The starting design is a 71-residue, three-helix minibinder set against a bacterial FkbM family methyltransferase.

Target sequence: MNNFIVLGKIKNFILPKWVLSFFNKPHLKIHEWEYLKSRIERDHSILEYGSGHSTIHLSKKNHQIHSIEHNLSWFVKINNNIKKFNKAKVHYVPAKVVEEGLITKRISFDSYIEFPKTLNKKFNIVIIDGRERVKCAKAIINLLHEDHKVFIHDWNRKKYHEVLSDYRLVRSIGNLAELTLKFT

Starting design: DEDEDELEEILFDGQTLLNLGVDPVDAYMNLFVSLKKLAKKMIKKGKNKKLAKKIKELMGIVMKIIEALQQ

In silico complex, binder last:
Amino acid sequence: MNNFIVLGKIKNFILPKWVLSFFNKPHLKIHEWEYLKSRIERDHSILEYGSGHSTIHLSKKNHQIHSIEHNLSWFVKINNNIKKFNKAKVHYVPAKVVEEGLITKRISFDSYIEFPKTLNKKFNIVIIDGRERVKCAKAIINLLHEDHKVFIHDWNRKKYHEVLSDYRLVRSIGNLAELTLKFT
Amino acid sequence: DEDEDELEEILFDGQTLLNLGVDPVDAYMNLFVSLKKLAKKMIKKGKNKKLAKKIKELMGIVMKIIEALQQ
């Protein structure tokens, strides 16, 4: 029930259902996932923002995959499932608190967004299903292989359409967008 | 919806601060302040009155959490 860490004293407070709906985002539907899998070749190099069942599946299929995860407990869970596969790596890259004053705190995902640049690799497949999706899509432009596909989940959210300044929409399958760079 | 997108960001930021081990009073106070700022902006625009009411309900819950933590 608890989407916030609650320290003992207040664990019985119940968040309203409408608040919980912001945290209960739908996973890839079966037909979206099947389409995504159909676009991945065995020899593709895969970058993923936001780890999950896709990370585990692609790892078990012996794909080369780097997955970027900002949540520590989720990272530990995924890493335990995939660490035995030598072509797969999940990376823990947390947000940073950028202190601006005593009362207000700000959070930066800059390290998370920029992390793939440290890998010194080009990617055929980029899956964007984590935080800061527009910024992630823009940050990895120079890391894309000539033969590439970029996927963004939750495409129904209009704010993600800002990426169309740099990308062309190939097609949308349910809530999953397949994108390519406008110019390579 | 722009207001819903900002609300989602505020909620995820609150969860992120707690997950990073920020003092819970500070994290919930930051959440309260952010919600208050959004609610004021929404009231000034005169849009999304139903959502603004829900945000004020959440602010009340957050304040009770802060009070409980400061016991």

Helix 1 of the binder makes most of the contacts. Its Leu7, Leu11 and Phe12 lie along a hydrophobic stretch of the target formed by Trp18, Val19, Phe22 and Phe23, while its Asp5 and Glu8 reach the target's basic Lys25, Arg157 and Lys159. Helix 2 meets target Thr104 and Lys105, and helix 3 covers the target surface from Ile10 to Val19. All structures and binding effects here are model predictions, and none is an experimental finding.

## Design 1: L18P/L58F

In the presence of L18P/L58F, predicted binding to the target appears greatly diminished. Binder Leu18 rests against target Ile5, and Leu58 against target Trp18 and Val19, but the edited binder cannot be placed reliably. Proline may disrupt helix 1, or phenylalanine may crowd helix 3 off the target. The starting design remains the running best.

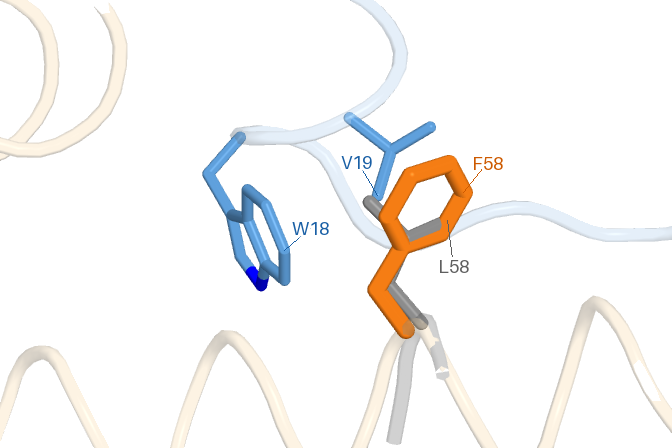
L58F beside target Trp18 and Val19, with the old side chain gray, the new one orange and target residues blue. Throughout, dashed lines are the polar contacts of just the one model drawn; the discussion ignores those that don't recur across predictions.

## Design 2: Y28W/E57V

Here is the call for Y28W/E57V: predicted binding is flat. Binder position 28 gives up a hydrogen bond to the backbone of target Ile5 and instead lays its larger ring against target Phe4 and Leu7. Position 57 loses only a glancing contact, and binder Leu17 picks up target Val97. The gains and losses may cancel, and neither edit is kept.

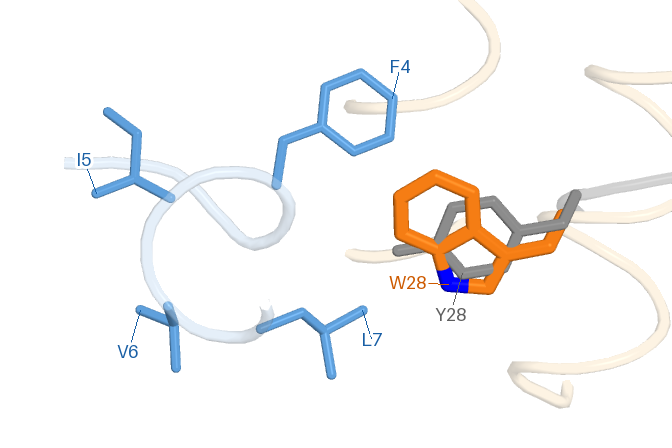
Y28W with target Phe4, Ile5, Val6 and Leu7.

## Design 3: D5Y/N30K

D5Y/N30K, when placed in the running best, shifts predicted binding sharply for the worse. Binder Asp5 forms a salt bridge with target Arg157, and Asn30 hydrogen-bonds to the backbone of target Lys105. The variant has no dependable pose. Removing an acid and adding a base near positive target residues plausibly hurts, though the blame cannot be divided. Both edits are dropped.

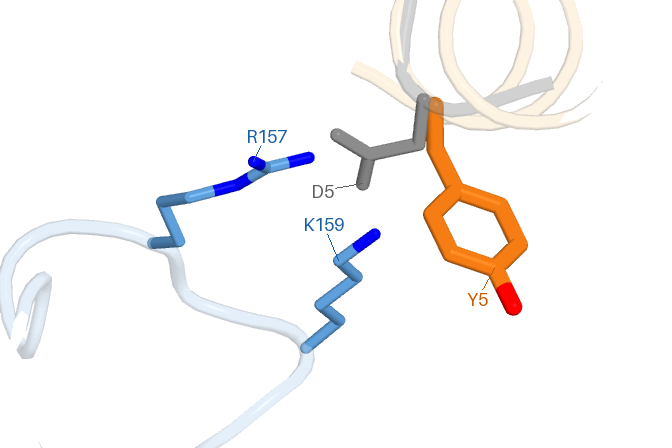
D5Y, laid onto the earlier design's pose, near target Arg157 and Lys159.

## Design 4: K54V/A68W

With K54V/A68W present, modelled binding appears much weaker. Binder Lys54 lies against target Trp18, while Ala68 has no stable partner, and the model cannot settle the variant on the target. Valine is shorter than lysine and less suited to a helix, and tryptophan may not fit where alanine sits. Either could be responsible, and neither is kept.

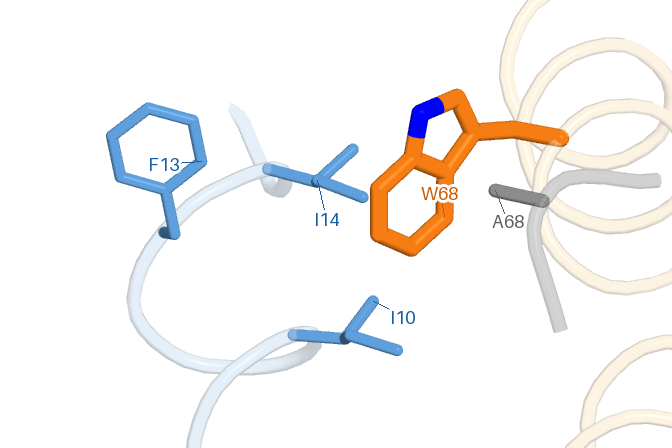
A68W near target Ile10, Phe13 and Ile14.

## Design 5: Q15I

The call for Q15I is that predicted binding is up. Binder Gln15 contacts target Phe4 and Phe23, and isoleucine retains only Phe23. The likely gain is a better chemical match: an amide is costly to bury against an aromatic ring, whereas a hydrocarbon side chain suits it. Q15I joins the running best.

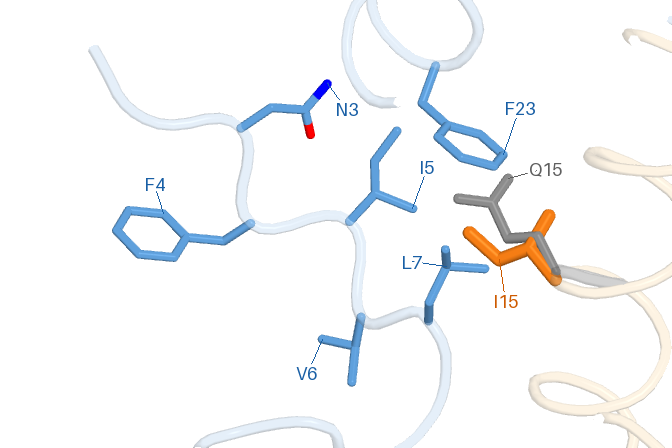
Q15I with target Phe4, Val6 and Phe23 among its neighbors.

## Design 6: E9D/L11Q

Placed in the running best, E9D/L11Q gives a large unfavorable shift in predicted binding. Binder Glu9 pairs with target Arg131, and Leu11 nestles against target Phe22 and Phe23. The variant finds no convincing placement. E9D preserves charge, whereas L11Q puts a polar group on an aromatic patch, making it the likelier culprit. The pair is discarded.

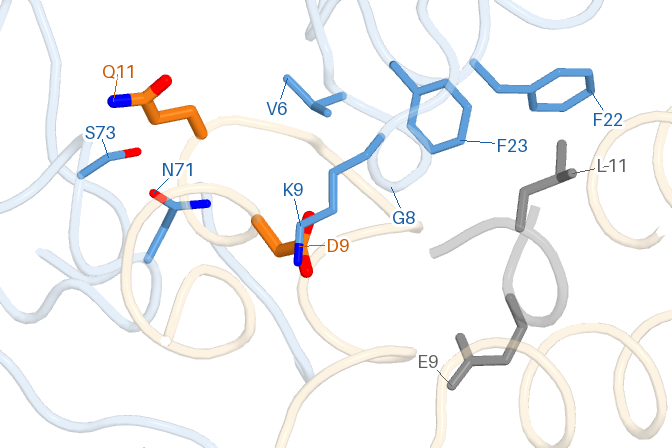
E9D/L11Q, laid onto the earlier design's pose, with target Lys9, Phe22, Phe23 and Asn71 among the residues drawn.

## Design 7: L20Q/K64A

In the presence of L20Q/K64A, predicted binding appears greatly reduced. Binder Gln20 keeps leucine's contact with target Ala95 and adds a hydrogen bond to its backbone, and Ala64 still touches target Phe13, as lysine does. These contacts do not explain the drop, and they show that an extra hydrogen bond guarantees nothing. Neither edit is kept.

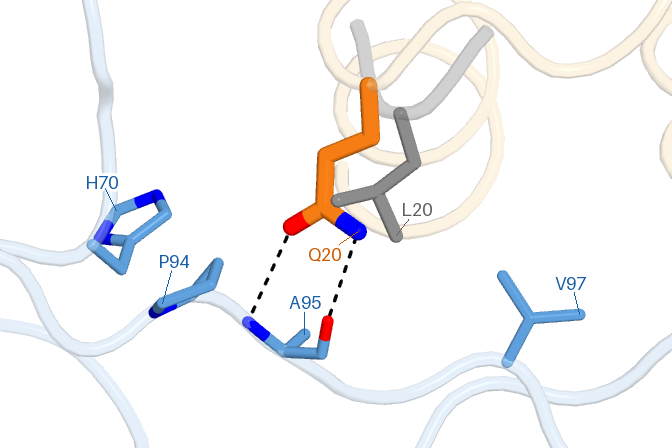
L20Q near target His70, Pro94, Ala95 and Val97.

## Design 8: L11R

Here is the call for L11R: predicted binding is far down. With arginine replacing the leucine that meets target Phe22 and Phe23, the binder has no trustworthy pose. This single edit isolates binder position 11. Together with design 6, it suggests that the patch rejects polar or charged side chains there. Leu11 stays.

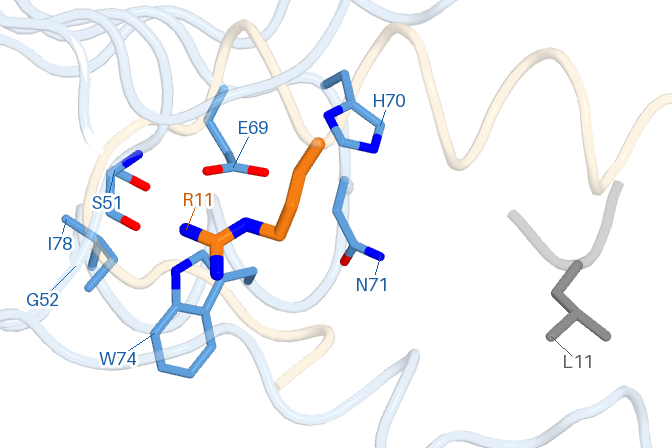
L11R, laid onto the earlier design's pose, with target Glu69, His70, Asn71 and Trp74 among the residues drawn.

## Design 9: L18Q/I65L

L18Q/I65L, when placed in the running best, unfavorably shifts predicted binding. Binder Leu18 only grazes target Val6 and Leu7, and glutamine grazes just Leu7. Binder Ile65 contacts target Ile10 and Phe13, but leucine loses Phe13. Thinner hydrophobic contact at either site could account for the decline, and both edits are set aside.

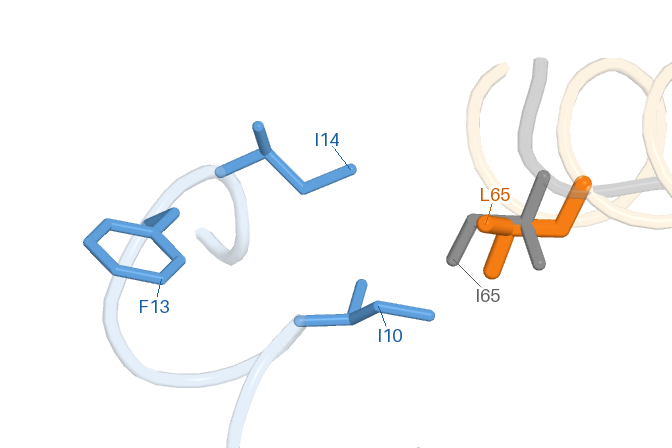
I65L beside target Ile10, Phe13 and Ile14.

## Design 10: G14L/N19D

With G14L/N19D present, predicted binding appears enhanced. Binder Asn19 merely brushes target Asn71, whereas aspartate hydrogen-bonds to it and forms a salt bridge with target Lys9. Binder position 14 has no lasting target contact before or after, but replacing a flexible glycine may steady helix 1. Either could supply the gain, which comes even though binder Lys64 loses target Phe13 and Ile65 loses target Ile10. Both edits enter the running best.

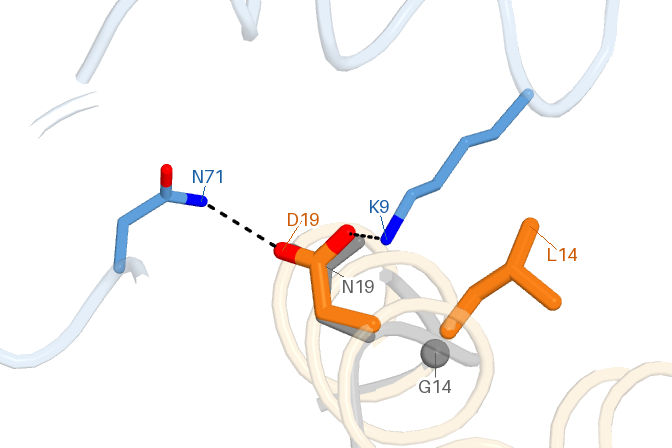
G14L/N19D with target Lys9 and Asn71.

## Design 11: F12E

The call for F12E is that modelled binding is flat. Binder position 12 leaves target Phe22 and Phe23 and forms a salt bridge with target Arg131, while binder Glu8 gains one with target Lys25. The charge pairs may offset the lost aromatic contact, or the ring may contribute little to begin with. The edit is not kept.

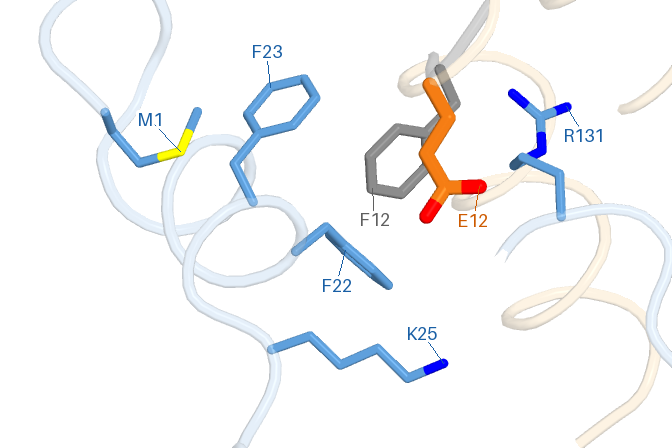
F12E among target Phe22, Phe23, Lys25 and Arg131.

## Design 12: L20I/A68G

Placed in the running best, L20I/A68G leaves predicted binding about where it was. Binder position 20 trades its contact with target Ala95 for light touches from target Pro94 to Val97, and position 68 loses a faint contact with target Phe13. Little seems to be at stake in either exchange, and the running best is unchanged.

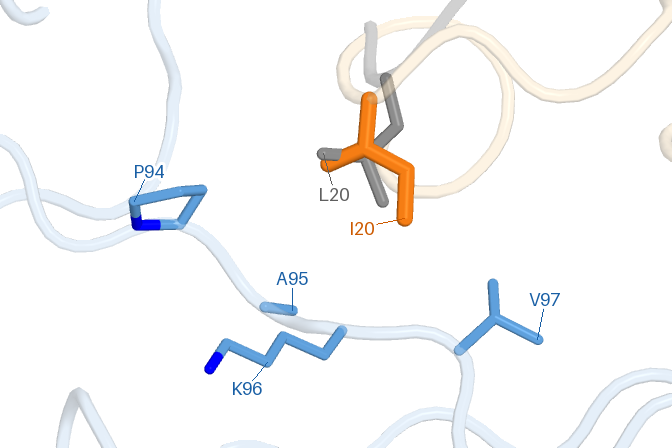
L20I alongside target Pro94, Ala95, Lys96 and Val97.

## Design 13: E9D/F12A

In the presence of E9D/F12A, predicted binding appears stronger. Binder Glu9 pairs with target Arg131 but also sits near the like-charged target Glu132. The shorter aspartate bridges to target Arg157 and Lys159 instead. Binder Ala12 gives up target Phe22 and Phe23 and only skims Arg131, and binder Glu8 comes near the acidic target Asp154.

Better charge pairing is a plausible cause, though the edits are not separated. The result also fits a dispensable ring at binder position 12, and points further to L11Q as the trouble in design 6. Both edits are carried forward.

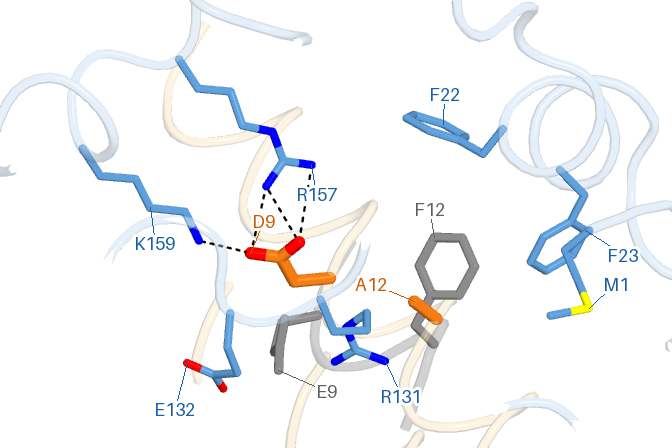
E9D/F12A with target Phe22, Phe23, Arg131, Glu132, Arg157 and Lys159.

## Design 14: L11A

Here is the call for L11A: predicted binding is level. Alanine still touches target Phe22 and Phe23 but no longer reaches target Val19. Binder Leu14 now meets target Phe23, perhaps compensating, while binder Leu7 loses target Trp18 and Leu69 loses target Phe13. Set beside glutamine and arginine, this suggests that being nonpolar matters more than size at binder position 11. The running best keeps leucine.

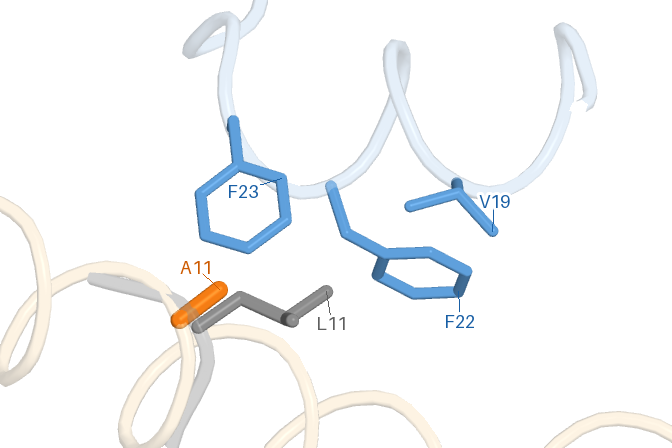
L11A facing target Val19, Phe22 and Phe23.

## Design 15: E4R

E4R, when placed in the running best, leaves computed binding essentially unchanged. Both the old and new side chains just brush target Phe22, and binder Val33 gains a contact with target Ile103. Binder position 4 probably tolerates the charge reversal because it lies at the rim with no charged partner. The edit is not kept.

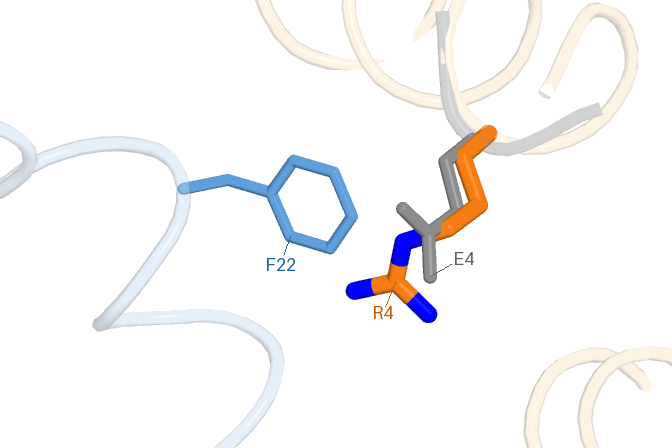
E4R near target Phe22.

## Design 16: D13N

With D13N present, predicted binding appears diminished. Asparagine keeps the contact with target Ile107, but the salt bridge to target Arg131 becomes a hydrogen bond. Binder Asp19 also loses its contacts with target Asn71 and the Leu72 backbone. Since the two side chains are nearly the same shape, the missing charge is the likely cause. Asp13 stays.

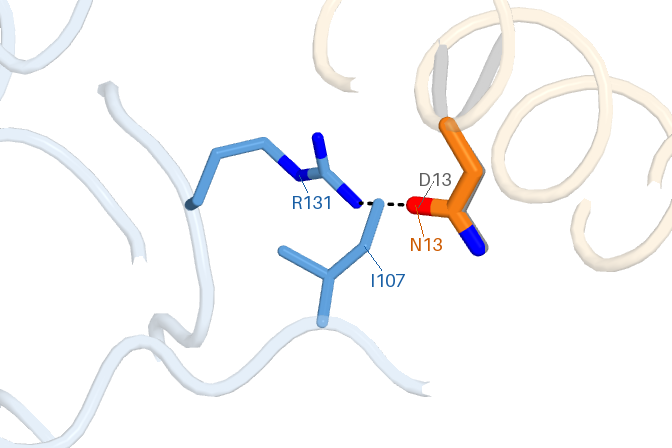
D13N beside target Ile107 and Arg131.

## The final design and what the target wants

The best overall is design 13, which carries E9D/F12A/G14L/Q15I/N19D, all in helix 1. It is predicted to bind far better than the start, with a confidently modelled interface.

Final design: DEDEDELEDILADLITLLDLGVDPVDAYMNLFVSLKKLAKKMIKKGKNKKLAKKIKELMGIVMKIIEALQQ

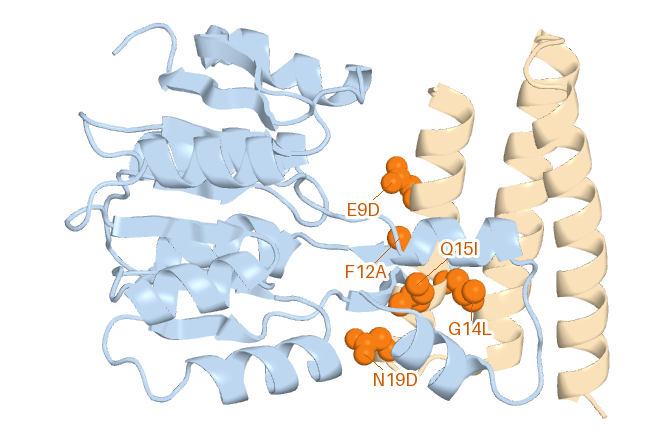
The final complex, with the target pale blue, the binder pale orange and the side chains that differ from the start as orange spheres.

The predictions favor a nonpolar face on helix 1, with binder Leu7, Leu11 and Ile15 covering target Trp18, Val19, Phe22 and Phe23. Position 11 accepts alanine, position 15 prefers isoleucine to glutamine, and position 12 needs no aromatic ring.

Around that face, they favor acids. Binder Asp5, Glu8 and Asp9 engage the target's Lys25, Arg157 and Lys159 cluster, and Asp13 pairs with target Arg131, the one place where the value of an acid is isolated. Binder Asp19 reaches target Asn71 and Leu72, though its benefit cannot be separated from that of Leu14.

The other helices add support. Binder Asn30 hydrogen-bonds to the backbone of target Lys105, and Lys54, Leu58, Ile61, Ile65 and Leu69 line target Phe13, Pro16, Trp18 and Val19. No design with an edit in these helices improves the prediction.

The predictions argue most clearly against a polar or charged residue at binder position 11 and against neutralizing Asp13. On the weaker evidence of paired edits, they also discourage proline in helix 1, bulky aromatics at positions 58 and 68, and making the binder more positive beside the target's basic residues.